The starting design was a 119-residue nanobody (VHH) modelled against bacterial peptide deformylase, the enzyme that removes the formyl group from newly made proteins.

Target sequence: MKVLTTPHPFLRHTAKPINQLTTKTIREALQMIDTLKQARDPEGVGLAATQVGLDKRIFILLKPDKQATIYINPQIITTSKLTTSQKYPQDQDRPLEGCLSIPRIWGFVDRPYRIKARYQTFNSDQSNPTLTTVTKTLEGFRAIAFQHETDHLNGILFTDHILKQNGTILKETPSGLQPIKPELLLS

Starting nanobody: EVQLVESGGGLVQPGGSLRLSCAASGRIPNIFAMGWFRQAPGQEREFVALIEWPEGNTDYSDSAKGRFTISRDNAKNTVYLQMNSLKPEDTGVYFCAALRGILAFTRYWGQGTQVTVSS

Structure prediction before any mutation:
Amino acid sequence: MKVLTTPHPFLRHTAKPINQLTTKTIREALQMIDTLKQARDPEGVGLAATQVGLDKRIFILLKPDKQATIYINPQIITTSKLTTSQKYPQDQDRPLEGCLSIPRIWGFVDRPYRIKARYQTFNSDQSNPTLTTVTKTLEGFRAIAFQHETDHLNGILFTDHILKQNGTILKETPSGLQPIKPELLLS
Amino acid sequence: EVQLVESGGGLVQPGGSLRLSCAASGRIPNIFAMGWFRQAPGQEREFVALIEWPEGNTDYSDSAKGRFTISRDNAKNTVYLQMNSLKPEDTGVYFCAALRGILAFTRYWGQGTQVTVSS
């Protein structure tokens, strides 16, 4: 699949819930996993369906060992008062968000550190897979990842949060990450 | 440009041990993880071990579990791989990697250090 980049208008779509797990939906999820595994410069950890032009509430997260988890109809049930900027007060330790749809752009987003998440998933190795519901408390990187990818399904980019928070947009250059003026950002 | 420098490779007998080190030549801010990959002749580079920042969660390949231990020194931006009970199948070039960012990341590679397990 082709990863869409800013300012492509489909990145602003609100994806539709999946009511039935079809053979087409299973195939699309597998194609998203393959697309995520093949991403280079930058490499990818997360991919939402809207980033590949699919109007479905699906995202994929990839573990360092290349195992993927499929998230369907994700919901954030509750959020902590504790935020990531409070948990990681020094910028050098703070998780730095990037996105395959906004190449060369990085930034810190202040988010709830802990969330209660609900989603559906399926095991693609089964001959007749069905959706199962998972409810889980997530913290730190995993909470950030779930929130970032859920935002994509609502047409929200991580840079939107940075601008609302009066944060810094960083651009990758040969000499490292450099602040840029918000006016230079494609959204 | 960031450079990763590996050391500690060499020739050992089966059942022996080695400790690999990887140091960054400059600061790499916002590292999500650092780790080790290896490449045997005629094969693709494969995952060995990873340690996450700042929580220190570790992950190992099936072949490394129980024999290898990854650790770090945050003050020096250095990671270590303690390799015990080495086998001829562990022979290869061991590359250090650093991953910057989350959801998408930039990967930095070292030049590699040779590990040879042979009698």

Residues are numbered sequentially along each chain, not by an antibody scheme. The nanobody's CDR3 residues 102 to 105 hydrogen-bonded through their backbone to target E43, V45, G46, L96 and G98. CDR1 lay near target D91 to L96, and CDR2 reached target P64, Y88, F141 and R142. All structures and binding outcomes here were predicted by computer, not measured.

E55L, in CDR2, was predicted to be neutral. The glutamate had hydrogen-bonded to target Y88, whereas leucine only grazed target Y113. That bond seemed dispensable, and the starting design remained the parent sequence.

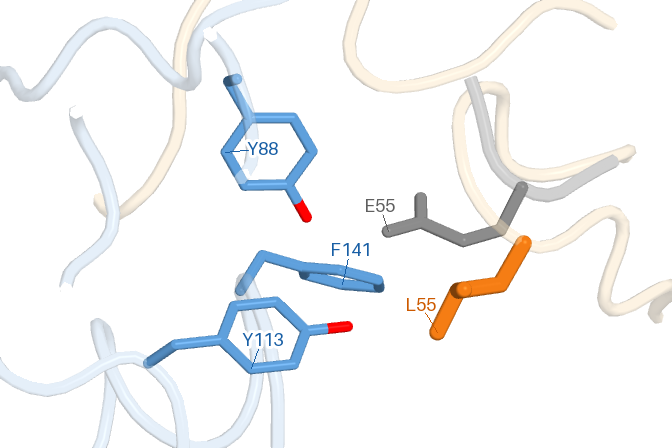
E55L, with the old side chain in gray, the new one in orange, and target Y88, Y113 and F141 in blue. Dashes in these pictures mark polar contacts in a single prediction; a bond that most other predictions lack is treated as absent in the text.

With L103I, in CDR3, predicted binding was improved. Isoleucine kept the backbone hydrogen bonds to target V45 and G46 and the contacts with A145 and H148, but no longer touched E149. Its β-branched shape may have suited the extended backbone, or kept nonpolar atoms away from that carboxylate. This mutant became the parent sequence.

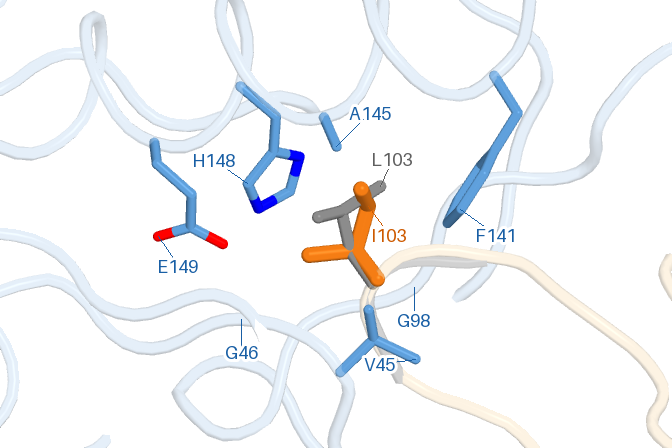
L103I among target V45, G46, A145, H148 and E149.

E52W/F105Q was predicted to be tolerated, with no net gain. In CDR2, tryptophan traded a salt bridge with target R142 for contact with F141. In CDR3, glutamine kept the backbone bond to target E43 and still touched V45, though it no longer rested against E43. Nanobody F32 also gained contact with target R94 to L96, so gains and losses may have cancelled. Neither replacement was kept.

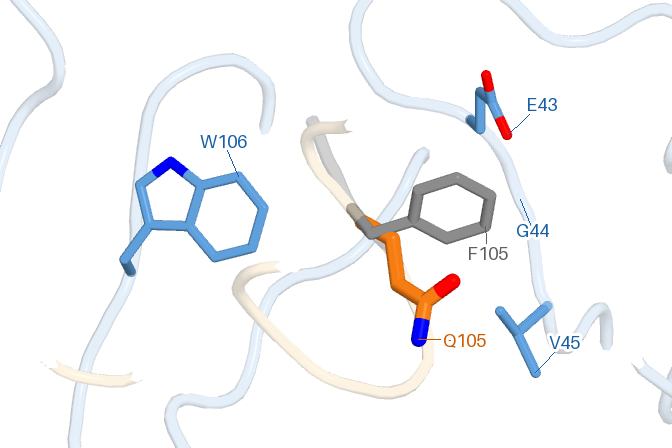
F105Q beside target E43, G44, V45 and W106.

The N30H/E55D mutant was a better predicted binder. In CDR1, asparagine had hydrogen-bonded to the target backbone at D91, Q92 and R94. Histidine retained only the D91 bond, while still lying against L96 and F108. The shorter aspartate at 55 preserved the hydrogen bond to target Y88 and also nestled against that residue. A closer fit there could have helped, but neither replacement was tested alone. Both entered the parent sequence.

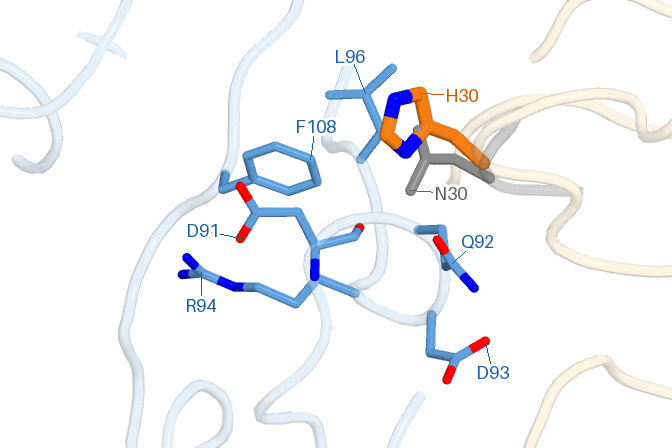
N30H with target D91, Q92, R94, L96 and F108.

Predicted binding was unchanged by H30Q. Glutamine lost the hydrogen bond to the backbone of target D91 but still met L96 and F108, suggesting that the bond contributed little. H30 stayed.

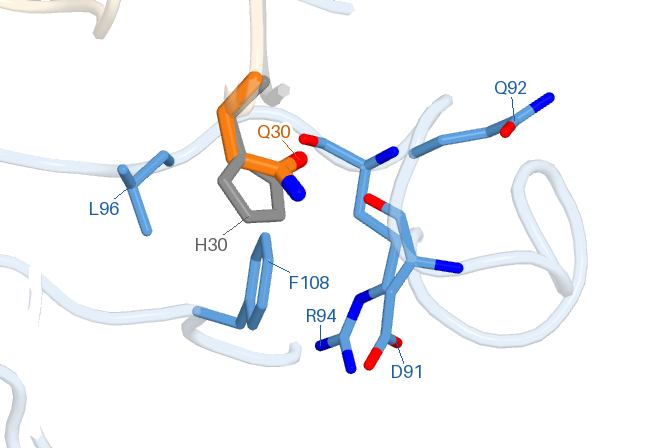
H30Q near target D91, L96 and F108.

R27I, in CDR1, was predicted to be neutral. In this parent the arginine only brushed target Q92, and isoleucine found no lasting partner, so there was apparently little to lose. R27 was retained.

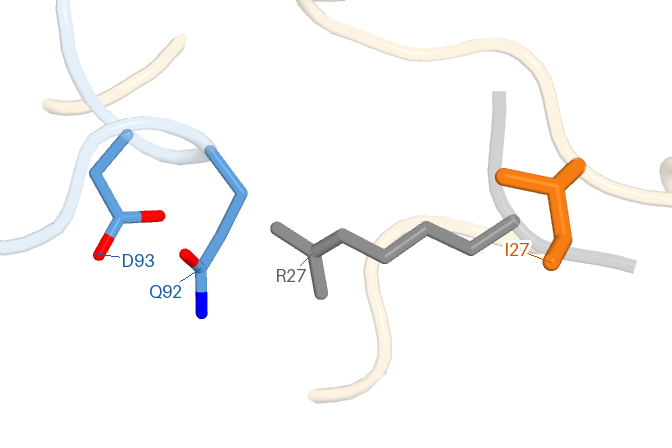
R27I next to target Q92 and D93.

I103R was predicted to be severely damaging. Arginine maintained the backbone bonds to target V45 and G46, added a further bond to G46 and formed a salt bridge with E149. However, it gave up isoleucine's contact with target A145, and neighbouring nanobody A104 lost touch with target C99. Burying a long, charged side chain probably cost more than the salt bridge repaid. The replacement was discarded.

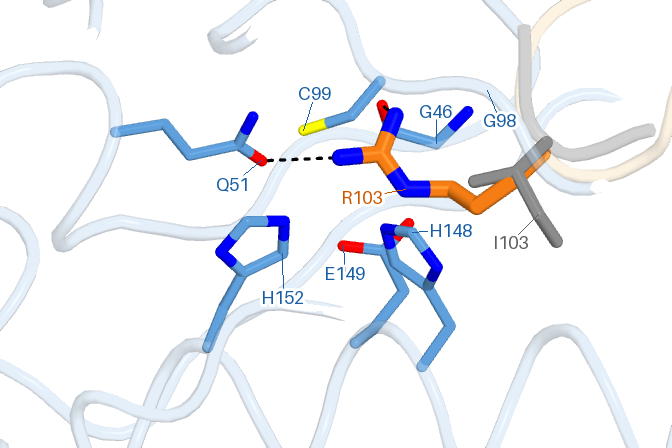
I103R among target G46, C99, H148 and E149.

P29S, in CDR1, was predicted to be beneficial. Neither proline nor serine made steady contact with the target, but their neighbours changed partners. Nanobody R27 hydrogen-bonded to the backbone of target P174 and lay against S175, while H30 left target D91 and F108 and reached L177. Removing proline's rigid ring may have let the loop settle differently, an indirect effect that the contacts cannot confirm. S29 joined the parent sequence.

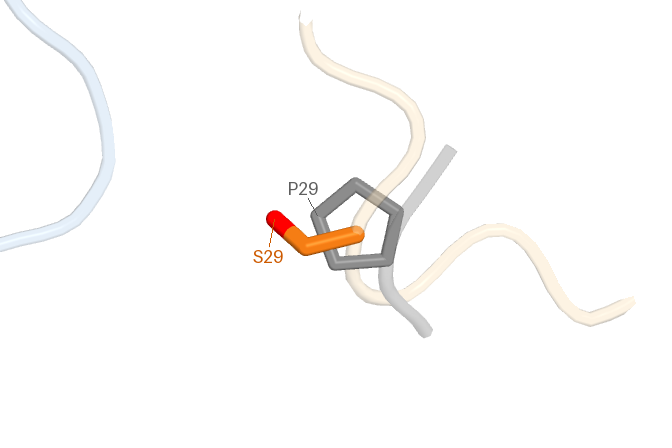
P29S, with no target residue close enough to be drawn.

D59M, in CDR2, left predicted binding unchanged. Methionine leaned on target P64 as aspartate had, and nanobody H30 lost contact with target L177. The charge at 59 appeared unimportant, and the parent sequence stood.

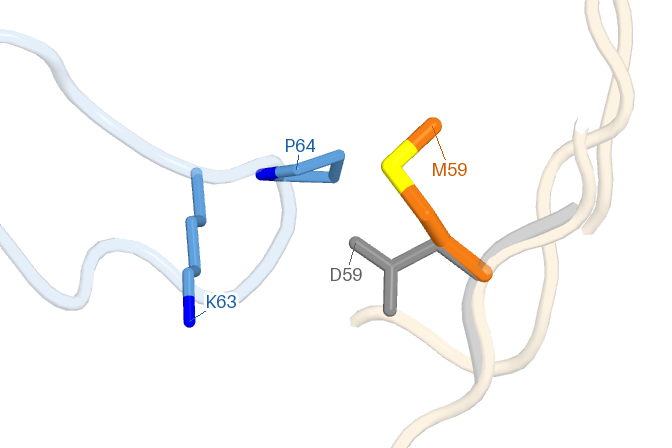
D59M beside target K63 and P64.

The double reversion H30N/I103L was predicted to bind worse. Asparagine regained its hydrogen bonds to the target backbone at D91, Q92 and R94, and touched F108 instead of L177. Leucine returned to target E149 and lacked the contacts with E97 and I144 that isoleucine made in this parent. Nanobody R27 also left target P174 and S175. The result agreed with the earlier preference for isoleucine, although position 30 may have shared the blame. Neither reversion was kept.

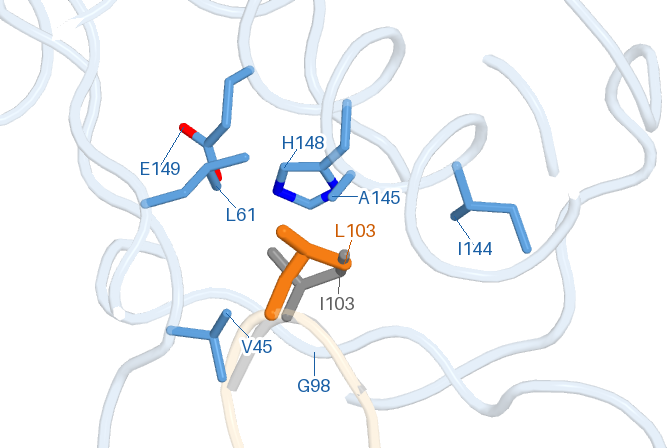
I103L with target V45, I144, A145, H148 and E149.

P54I, in CDR2, was predicted to be neutral. Isoleucine covered the same target residues as proline, Y88 and D93. Meanwhile CDR1 exchanged its contacts with target P174, S175 and L177 for D91 and Q92, which suggests that no single arrangement of that loop was essential. P54 remained.

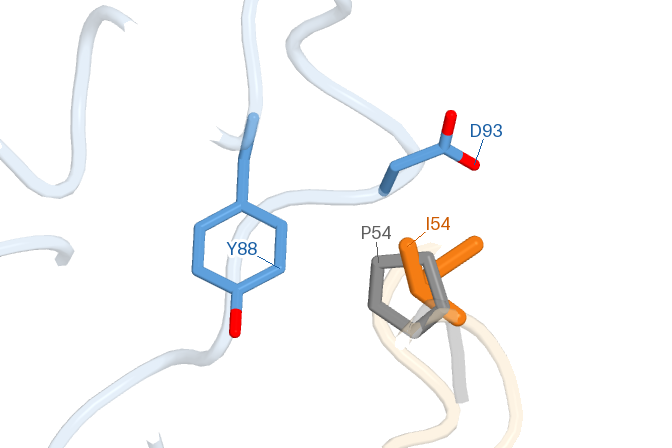
P54I against target Y88 and D93.

I103R/F105S gave a far poorer predicted binder. Arginine again paired with target E149 and now also hydrogen-bonded to Q51 and H148, but lacked isoleucine's contacts with E97 and I144. Serine held the backbone bond to target E43 without phenylalanine's packing against E43 and V45. Since I103R alone had been very damaging in prediction, it could account for the drop, leaving the effect of serine unknown. The mutant was set aside.

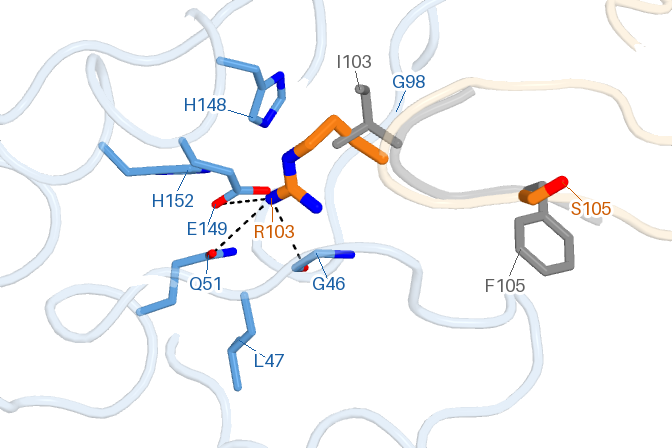
I103R/F105S, shown with target G46, Q51, H148 and E149.

For E52L/A104G, predicted binding was reduced. Leucine made no stable contact, forfeiting both the salt bridge to target R142 and the contact with F141. Glycine formed a backbone bond with target G98 but lacked the methyl group that had fitted against P42, G98 and C99. Nanobody I103 also lost its backbone bond to target G46, perhaps because glycine loosened the loop. Either replacement could have been responsible, and neither was carried forward.

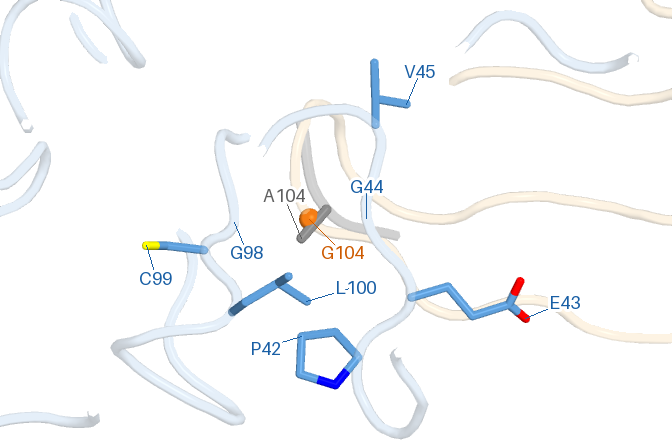
A104G among target P42, G98 and C99.

D59A/F105G was predicted to be deleterious. Alanine fell short of target P64, and glycine retained only the backbone bond to target E43, losing the ring's contacts with E43 and V45. The tolerated M59 and Q105 had each preserved some packing, so its removal is a plausible cause, though the two positions could not be separated. The parent sequence was retained.

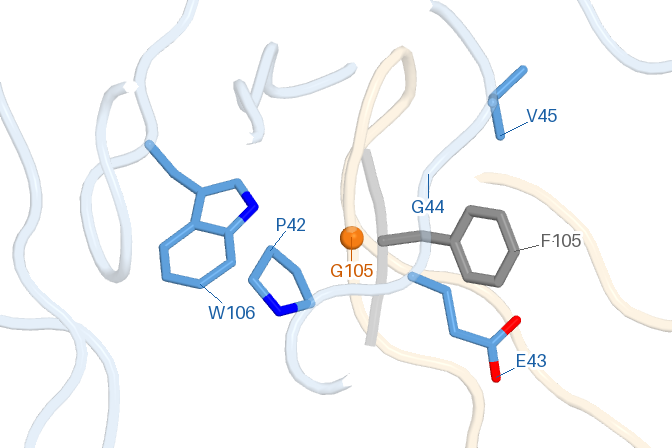
F105G beside target E43, G44 and V45.

The CDR3 mutant I102P/R107G was predicted to bind much worse. Proline still touched target P95 and F141, but lost isoleucine's contacts with E97 and I144 and its backbone bonds to L96 and G98. Glycine at 107 removed a salt bridge with target E43, along with a like-charge approach to K66. Proline has no amide hydrogen to donate and restricts the backbone, making it a likely culprit, but the lost salt bridge may also have mattered. Both replacements were dropped.

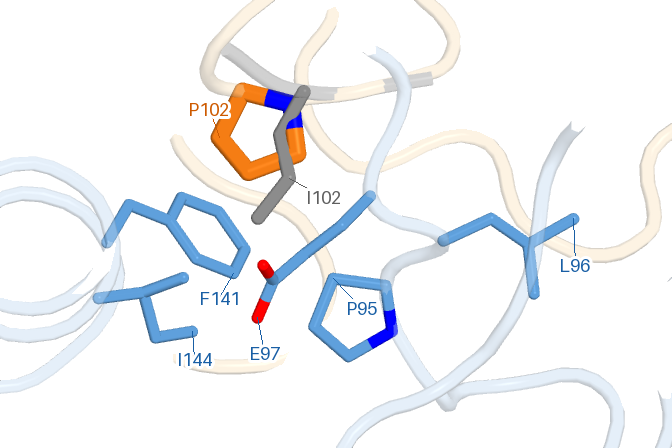
I102P with target P95, L96, E97, F141 and I144.

The best design overall was P29S/N30H/E55D/L103I. It had a confidently modelled interface and was predicted to bind far better than the starting nanobody.

Final nanobody: EVQLVESGGGLVQPGGSLRLSCAASGRISHIFAMGWFRQAPGQEREFVALIEWPDGNTDYSDSAKGRFTISRDNAKNTVYLQMNSLKPEDTGVYFCAALRGIIAFTRYWGQGTQVTVSS

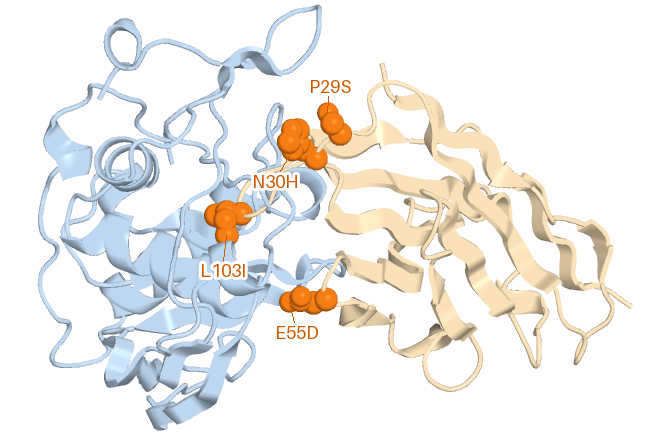
The final complex, with the target in pale blue, the nanobody in pale orange, and side chains that differ from the start as orange spheres.

On this target, the predictions favored a CDR3 that paired its backbone with target E43, V45, G46, L96 and G98 and filled the adjoining space with nonpolar side chains. The clearest preference was at nanobody position 103, against target I144, A145 and H148, where isoleucine beat leucine and arginine fared far worse despite its salt bridge. Evidence from double mutants supported keeping I102 against target P95, F141 and I144, A104 against P42 and C99, and a side chain at 105 long enough to reach V45.

Around that core, the predictions favored serine over proline at nanobody position 29, and H30 together with a D55 that bonded to target Y88. Positions 27, 54 and 59 each tolerated a hydrophobic replacement without gaining from it. More tentatively, they favored keeping position 52 in touch with target F141 or R142, position 59 with P64, and R107 with E43. The changes to avoid were arginine at 103 and, with less certainty about each alone, proline at 102 and glycine at 104, 105 or 107.